# Substitutions in an antibody Fv against an archaeal HxlR-type protein

The target is an archaeal HTH hxlR-type domain-containing protein.

Target sequence: MTIQPKNKERINDFSDLNKFFQNKHIILVFISRRNKDGYFFVVNDIVDEFELKLKYAQKLVKELECEKSIKKGIKIEKNRGYHVTYTLTETAKTELKNIARIIENSL

Starting Fv, numbered sequentially along each chain: VH: QVQLQQPGAELVKPGASVKLSCKASGYTFTDYWMNWVKQRPGQGLEWIGNIWPGSGNTNYNERFKSKATLTVDTSSSTAYMQLSSLTSDDSAVYYCARGSFDDMKIDYWGQGTLVTVSA VL: EIVMTQAAPSVPVTPGESVSISCRSSKSVDSDYVELLNYWFLQRPGQSPQLLIYRLSERHSGVPDRFSGSGSGTAFTLRISRVEAEDVGVYYCLQTLQLPFTFGAGTKLELK

The predicted pose of the binder on its target:
Amino acid sequence: MTIQPKNKERINDFSDLNKFFQNKHIILVFISRRNKDGYFFVVNDIVDEFELKLKYAQKLVKELECEKSIKKGIKIEKNRGYHVTYTLTETAKTELKNIARIIENSL
Amino acid sequence: QVQLQQPGAELVKPGASVKLSCKASGYTFTDYWMNWVKQRPGQGLEWIGNIWPGSGNTNYNERFKSKATLTVDTSSSTAYMQLSSLTSDDSAVYYCARGSFDDMKIDYWGQGTLVTVSA
Amino acid sequence: EIVMTQAAPSVPVTPGESVSISCRSSKSVDSDYVELLNYWFLQRPGQSPQLLIYRLSERHSGVPDRFSGSGSGTAFTLRISRVEAEDVGVYYCLQTLQLPFTFGAGTKLELK
């Protein structure tokens, strides 16, 4: 299943990622971009951005948390309730930077 | 060395607006929240809101949402808070304070600006 | 909104003694989140607040090891062993679990 963002300005970026990476890694990059832009990330952001079913989005987030690529953060109010947010771990940031460096150095 | 520079005082008239500044240095301005905190004379601390300078994204305490407007100028590494429709209840020291993204470690504070609203 | 209650407005202390300052949250959470319910700041007379403890028990850089934070559930404590004159001021707890972030009303530490 190829996932695409709704935001037209981001379609090209995620199209390239879909060629080489699994959906959970595409979601990890999405979370990283939200964090970099100062937005708290909740699982429903995946549903809203990529038109995925909530259960599948929860599965991807659970996998990323179990791998220690993301961690729980503050709770924010959405839709009359408080939702858990997630941020990248320092380990995941370092791993992504190393992967980017390896790819760049191989070109 | 991290520094947050605020003007010491502002004297303003009721009904007017004031724009408080907080100039950051010694760190990457766009990598941290800038928080704003109110302290009335002899009183405790109240969180007003924060702004992420890299995107301009803001979070407001609902009590201050109609009073305060947070902005940044990333080219000068300066955060701003505009307070509107000033009354005597707005007389206070206003701090800016840097916070980490994920756990809000608020580790550096400005010296505060004393706002006095006087007829 | 989470209310942070510091029941004691002031605590008198003799230099060299140990003291505990209490803070209670209006909300209880699982252990995964309890660290975000408790941060501690000191505001000395005429100064800006300064960070002492973050994430329940983590000491900020440069803070002496006589300061320690602990707690669970809704009850949190800042412990100051061997109080010194420079420790006088108002201590505030803070929660960053939920927006809006909220401070306790403060506890003034006074030397006898």
């Amino acid at each position: 299943m190829t996932i695409q963002p709704k935001n037209k300005e981001r379609i090209n970026d995620f199209s390239d990622l879909n060629k080489f990476f699994q959906n959970k890694h595409i979601i990890l990059v999405f979370i990283s971009r939200r964090n970099k832009d100062g937005y708290f990330f909740v699982v429903n952001d995946i549903v809203d951005e990529f038109e995925l079913k909530l259960k599948y989005a929860q599965k991807l987030v659970k996998e990323l948390e179990c791998e220690k690529s993301i961690k729980k953060g503050i709770k924010i109010e959405k839709n009359r309730g408080y939702h858990v947010t997630y941020t990248l771990t320092e380990t995941a940031k370092t791993e992504l930077k190393n992967i980017a460096r390896i790819i760049e150095n191989s070109l | 060395q991290v520094q947050l520079q605020q003007p010491g005082a502002e004297l303003v008239k009721p009904g007017a607006s004031v724009k408080l500044s907080c100039k950051a240095s010694g760190y990457t301005f766009t990598d941290y929240w800038m928080n704003w905190v109110k302290q009335r004379p002899g009183q405790g601390l109240e969180w007003i809101g924060n702004i992420w300078p890299g995107s301009g994204n803001t979070n407001y305490n609902e009590r201050f949402k109609s009073k305060a407007t947070l902005t940044v100028d990333t080219s000068s590494s300066t955060a701003y808070m505009q307070l509107s429709s000033l009354t005597s209840d707005d007389s206070a020291v206003y701090y800016c304070a840097r916070g980490s993204f994920d756990d809000m470690k608020i580790d550096y504070w400005g010296q505060g600006t004393l706002v006095t609203v006087s007829a | 909104e989470i209310v942070m209650t510091q029941a004691a407005p002031s605590v008198p202390v003799t230099p060299g003694e140990s003291v505990s300052i209490s803070c209670r949250s209006s909300k209880s959470v699982d252990s995964d989140y309890v660290e975000l319910l408790n941060y501690w700041f000191l505001q000395r007379p005429g100064q800006s607040p300064q960070l002492l403890i973050y994430r329940l028990s983590e000491r900020h850089s440069g803070v002496p090891d006589r300061f320690s934070g602990s707690g669970s559930g809704t009850a949190f404590t800042l412990r100051i062993s061997r109080v010194e004159a420079e420790d006088v001021g108002v201590y505030y707890c803070l929660q960053t679990l939920q927006l809006p972030f909220t401070f306790g009303a403060g506890t003034k530490l006074e030397l006898k």

All structures and effects described here are computed predictions that no measurement has verified.

## Heavy W33H + light T96I

Per the model, heavy W33H + light T96I probably impairs recognition of the target severely. In the starting design, which serves as the reference, heavy W33 rests against target G38 and F40, while light T96 grazes target I74. The candidate has no reliable bound structure, so its contacts are unknown. Histidine may be too polar for the F40 patch, but either substitution could be responsible. Neither is kept.

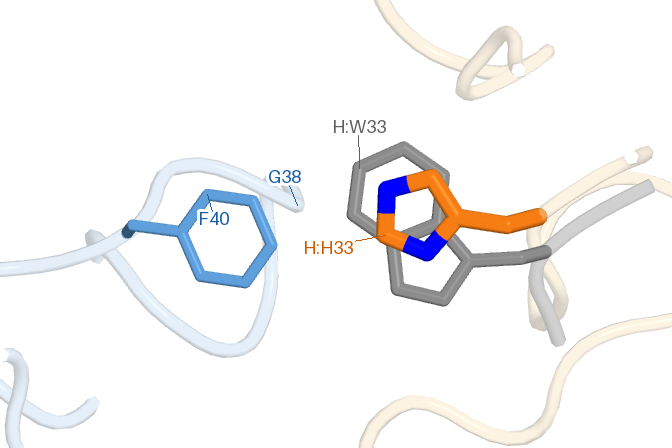
Heavy W33H beside target G38 and F40, with the old side chain gray, the new one orange and target residues blue. In every panel, a dashed line is a polar contact in that particular model; some don't hold up in repeat predictions, and the text doesn't count them.

## Heavy W33F + light S31A

For heavy W33F + light S31A, the computed verdict is a gain. Heavy F33 gives up target G38 but holds F40, and light 31 makes no steady contact before or after. Meanwhile, heavy F101 reaches target Y39 and heavy M104 reaches target F40. The smaller, nonpolar ring may let its neighbors settle around this aromatic patch, although its effect is not isolated. This candidate becomes the reference.

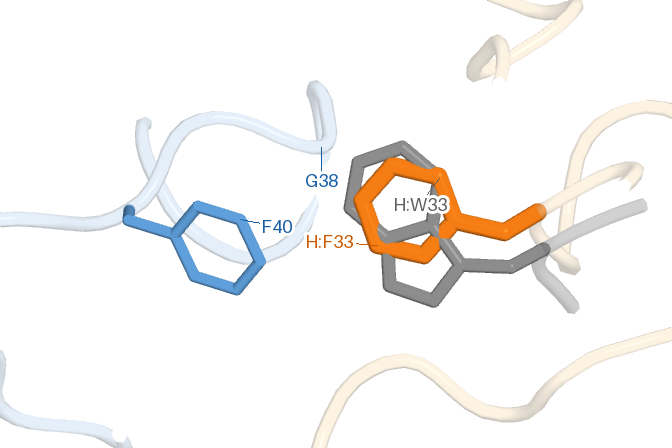
Heavy W33F with target G38 and F40.

## Heavy S55W + light D30W + light Y33S

With heavy S55W + light D30W + light Y33S, predicted binding drops sharply. In the reference, heavy S55 hydrogen-bonds to the backbone of target D37, light Y33 lies against target K72, K75 and V84, and light D30 has no lasting contact. The candidate cannot be placed with confidence. Tryptophan seems unlikely to reproduce serine's close approach to the backbone, which is one possible cause. The reference stands.

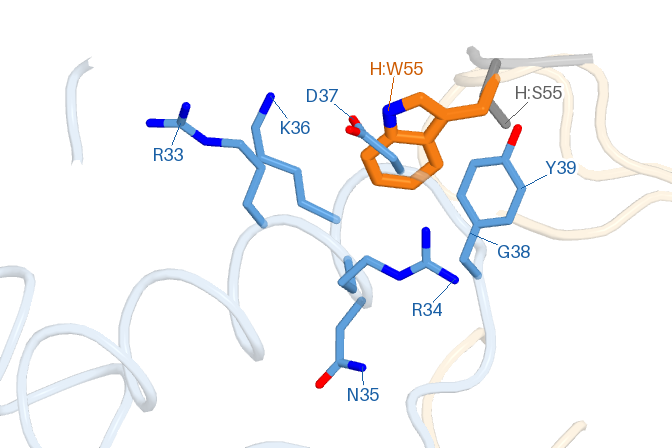
Heavy S55W, laid onto the reference pose, near target residues R33 through Y39.

## Heavy N57Y + light Q98E

Against the target, heavy N57Y + light Q98E makes for a worse predicted binder. Heavy Y57 touches target G38 and Y39 but lacks the asparagine's hydrogen bond to the G38 backbone. Light E98 keeps target Y82 and loses K75, despite their opposite charges. Heavy D102 shifts its salt bridge from target K93 to K71. The added packing apparently fails to repay the losses, and the pair is dropped.

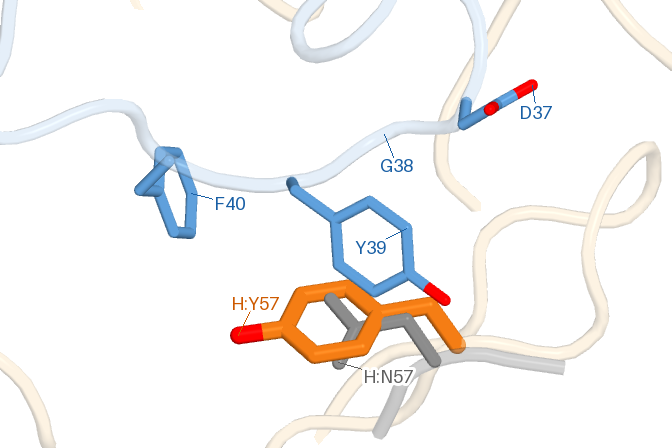
Heavy N57Y with target D37, G38, Y39 and F40.

## Heavy W52Q + heavy F101Y + light Y33Q

The model suggests that heavy W52Q + heavy F101Y + light Y33Q greatly impairs recognition. In the reference, heavy W52 covers target K36 through G38 and hydrogen-bonds to the K36 backbone, while heavy F101 sits among target N35, G38, Y39, F40 and T87. Together with light Y33, these aromatic residues all become more polar, which may weaken their packing. No dependable pose emerges, and nothing is carried forward.

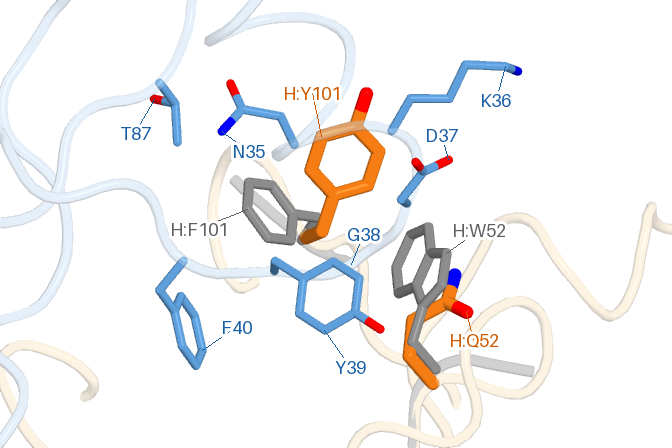
Heavy F101Y and heavy W52Q with target N35 through F40 and T87.

## Light T96F + light Q98Y

The computed verdict on light T96F + light Q98Y is a large loss. Both positions lie in CDR-L3, where T96 skims target I74 and Q98 meets target K75 and Y82. Added rings may crowd this loop against the target strand, though there is no trustworthy complex to show it. The reference is unchanged.

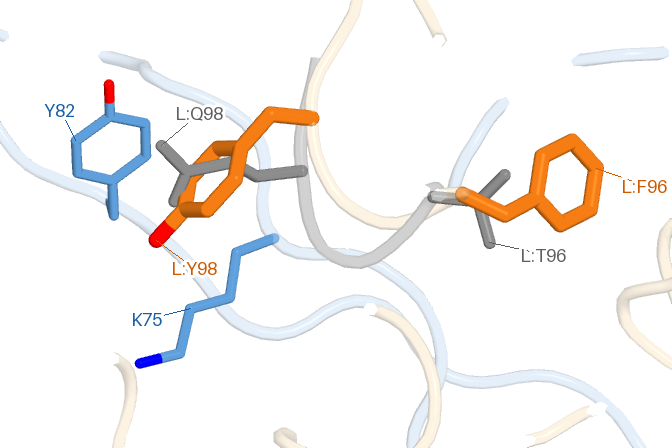
Light Q98Y and light T96F with target K75 and Y82.

## Heavy S55N + heavy F101Y + light Y33H

With heavy S55N + heavy F101Y + light Y33H, expected binding goes far down. The candidate lengthens the side chain that bonds to the target D37 backbone, adds a hydroxyl to the ring beside target F40, and shrinks the ring against target K72 and K75. Its placement is too uncertain to tell which change matters, and all are discarded.

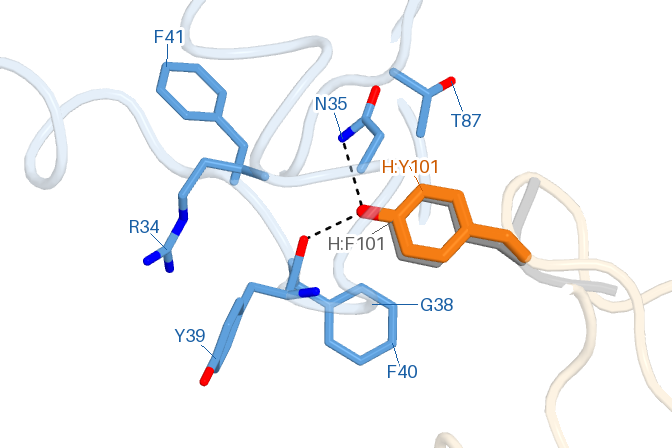
Heavy F101Y among target residues including N35, G38, Y39, F40 and T87.

## Heavy N59D + heavy F101W + light L99I

Heavy N59D + heavy F101W + light L99I makes for a much worse binder in the model. In the reference, heavy N59 brushes target F40, and light L99 contacts target I74 and I76 while its backbone bonds to target Y82. No reliable pose remains. A charge near F40, excess bulk at heavy 101 and altered branching at light 99 are all plausible causes. The reference holds.

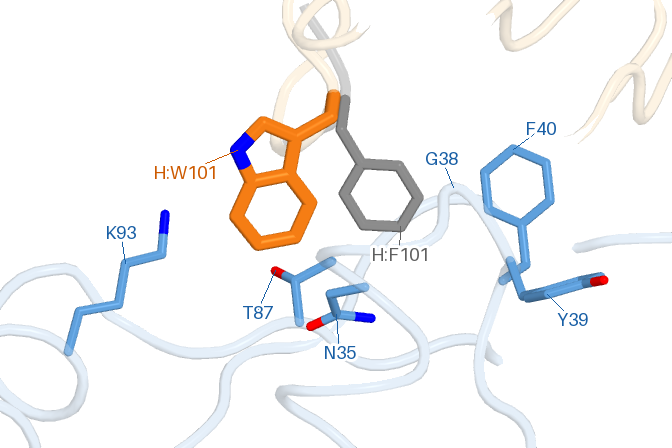
Heavy F101W with target N35, G38, Y39, F40, T87 and K93.

## Heavy W52F + light L37F

Per the model, heavy W52F + light L37F probably leaves recognition about intact. Heavy F52 still covers target D37 and G38, but loses contact with K36, including the hydrogen bond that a phenyl ring cannot donate. Light 37 has no steady contact in either form, and neighboring light L36 loses target I74. The K36 bond thus appears dispensable when a ring remains. With no clear gain, the pair is not adopted.

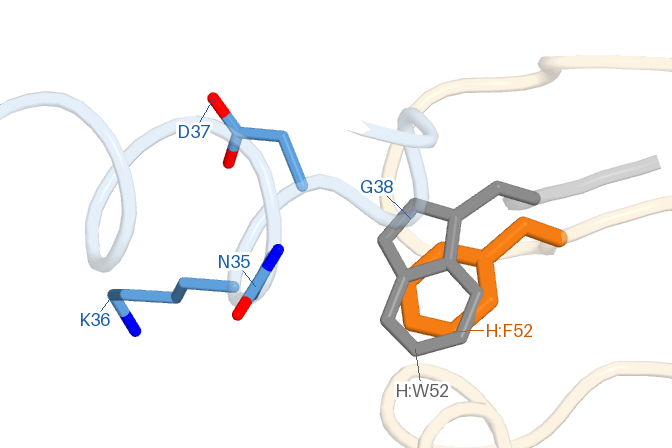
Heavy W52F with target N35, K36, D37 and G38.

## Heavy S55D + heavy F101W

For heavy S55D + heavy F101W, the predicted verdict is a severe loss. Aspartate brings a negative charge to where serine contacts target D37, and tryptophan may overfill the space between target F40 and T87. Both explanations are inferences, since the candidate finds no convincing bound position. It is set aside.

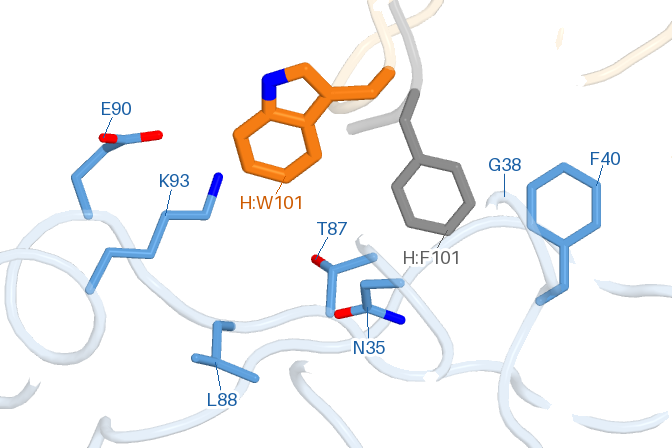
Heavy F101W, laid onto the reference pose, near target N35, G38, F40, T87, L88, E90 and K93.

## Heavy F33L + heavy F101I + light F101W

With heavy F33L + heavy F101I + light F101W, modelled binding falls steeply. Heavy L33 no longer holds target F40, and heavy I101 retains only target N35. Light W101, although larger than phenylalanine, merely grazes target I74. Heavy W52 trades target D37 for N35, Y39 and F40, apparently a poor replacement for the lost packing. The reference stays.

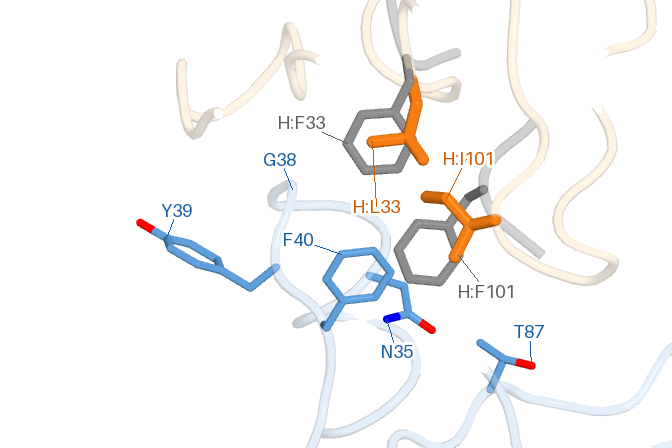
Heavy F101I and heavy F33L with target N35, G38, Y39, F40 and T87.

## Heavy N57M + light L36S

Against the target, heavy N57M + light L36S is expected to make a worse binder. Like tyrosine, methionine at heavy 57 lies against target G38 and Y39 without the backbone hydrogen bond, again suggesting that the bond matters. Light S36 also gives up leucine's contacts with target G73 and I74. Light Y33 gains a bond to the G73 backbone, but heavy M104 leaves target F40 and light Q98 leaves target K75. Neither substitution is retained.

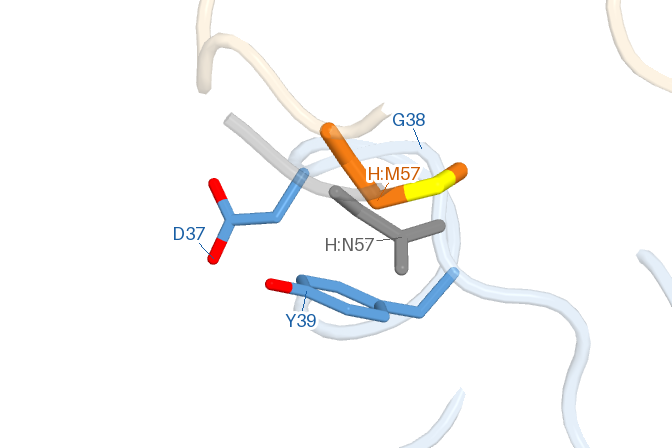
Heavy N57M with target D37, G38 and Y39.

## Heavy F101L + light Y33A + light F101L

According to the model, heavy F101L + light Y33A + light F101L probably enhances recognition. Heavy L101 keeps target G38, F40 and T87 while releasing N35 and Y39. Light A33 loses the tyrosine's contacts, light L101 only skims target I74, and light L36 leaves I74. In return, heavy N59 settles against target F40, and heavy D102 meets target T87 and moves its salt bridge from K93 to K71.

Leucine may fit heavy 101 better than larger rings or the β-branched isoleucine. The contacts explain the gain only partly, however, because the same salt bridge also appears in poorer candidates. All three substitutions enter the new reference.

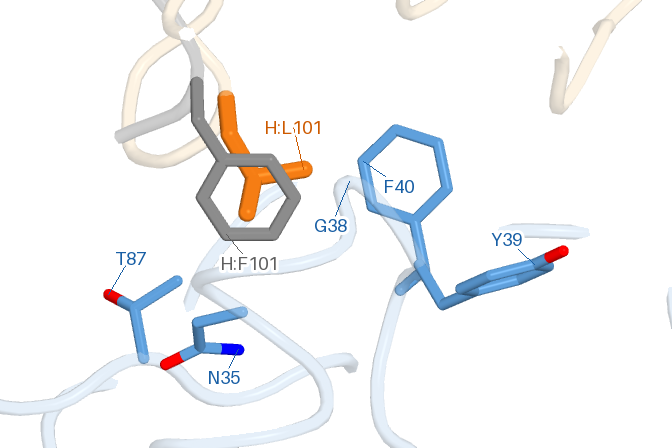
Heavy F101L with target N35, G38, Y39, F40 and T87.

## Light T96L + light L97F + light L99I

The computed verdict on light T96L + light L97F + light L99I is a large loss. In the reference, light L97 and L99 both form main-chain hydrogen bonds with target K75, and the L99 side chain touches target F40, I74 and I76. The candidate has no credible pose. Bulk at light 96 or β-branching at light 99 may disturb this pairing, and the set is dropped.

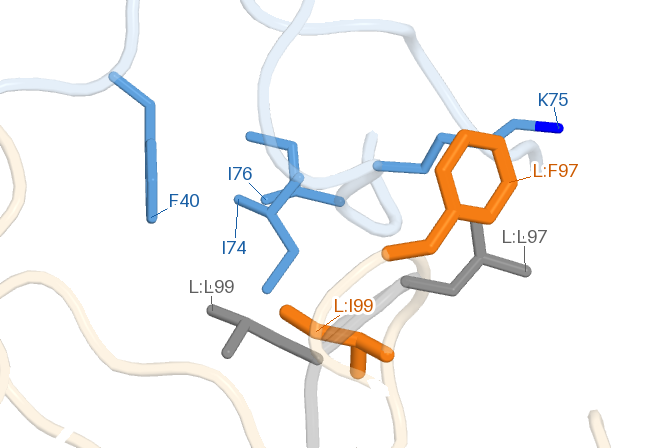
Light L99I and light L97F with target F40, I74, K75 and I76.

## Light L99V + light L101V

With light L99V + light L101V, predicted binding goes down. Light V99 preserves the backbone bond to target K75 and the contact with I74, but no longer reaches F40 or I76. Light 101 still grazes target I74, while heavy M104 loses target F40. The shorter reach at light 99 is the likelier cause, and the reference keeps both leucines.

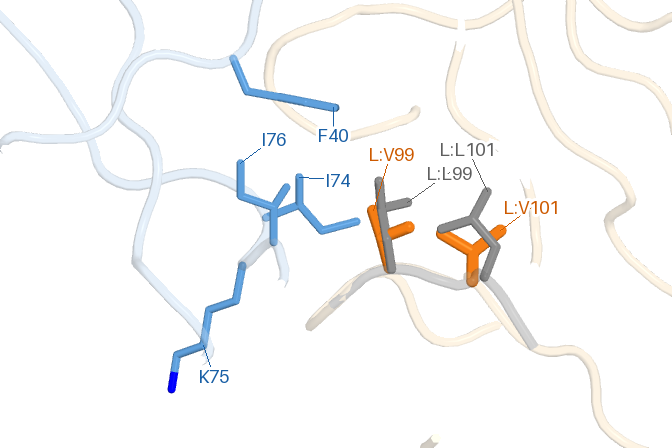
Light L99V and light L101V with target F40, I74, K75 and I76.

## Heavy D102E + light D32E + light L97F

Heavy D102E + light D32E + light L97F makes for a worse modelled binder. Heavy E102 escapes the like charge of target E90 and gains a main-chain bond with target I74, but loses the salt bridge to K71. Light E32 maintains the bridge to target K72, and light F97 maintains the K75 contacts. Heavy S55 and N59 lose target Y39 and F40, respectively. The shorter aspartate may position its charge better at heavy 102. The reference remains.

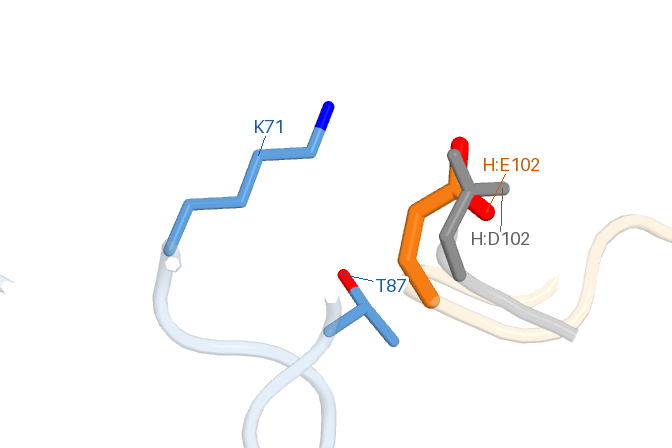
Heavy D102E with target K71 and T87.

## The best design

The best design carries heavy W33F + heavy F101L + light S31A + light Y33A + light F101L. It is predicted to be a far better binder than the starting Fv, with moderate confidence in the modelled interface.

Final sequence: VH: QVQLQQPGAELVKPGASVKLSCKASGYTFTDYFMNWVKQRPGQGLEWIGNIWPGSGNTNYNERFKSKATLTVDTSSSTAYMQLSSLTSDDSAVYYCARGSLDDMKIDYWGQGTLVTVSA VL: EIVMTQAAPSVPVTPGESVSISCRSSKSVDADAVELLNYWFLQRPGQSPQLLIYRLSERHSGVPDRFSGSGSGTAFTLRISRVEAEDVGVYYCLQTLQLPLTFGAGTKLELK

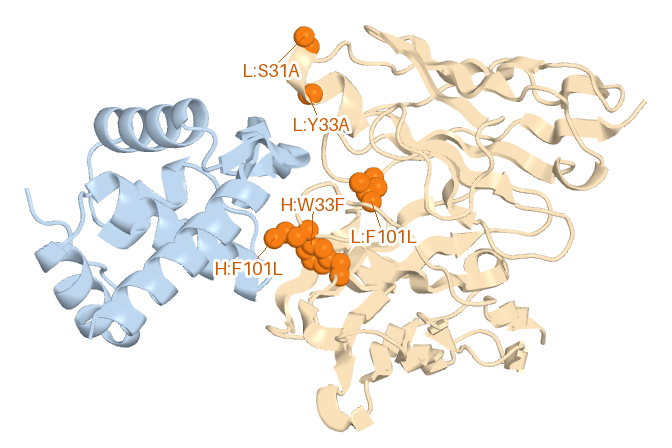
The whole final complex, with the target pale blue, the binder pale orange and side chains that differ from the start as orange spheres.

## What this target wants from a binder

The predictions favor a binder that grips both the target's D37–F40 segment and its K71–I76 strand. Because every candidate combines substitutions, preferences at single positions are inferred.

Around target F40, they favor nonpolar side chains of fitting shape: phenylalanine at heavy 33 and leucine at heavy 101 and light 99, supported by heavy M104 and N59. The target backbone at D37 and G38 suits small hydrogen-bonding partners, serine at heavy 55 and asparagine at heavy 57, beside tryptophan or phenylalanine at heavy 52.

Along the strand, they favor aspartate at heavy 102 for target K71, an acidic residue at light 32 for target K72, and main-chain pairing of light 97 and 99 with target K75. Rings at light 33 and light 101 appear unnecessary.

The predictions disfavor candidates that enlarge heavy 55 or light 96, trade the heavy 57 hydrogen bond for packing, or put a β-branched residue at light 99. They also disfavor those with histidine or leucine at heavy 33, or with tyrosine, tryptophan or isoleucine at heavy 101. On this surface, fit and backbone hydrogen bonds appear to count for more than added bulk.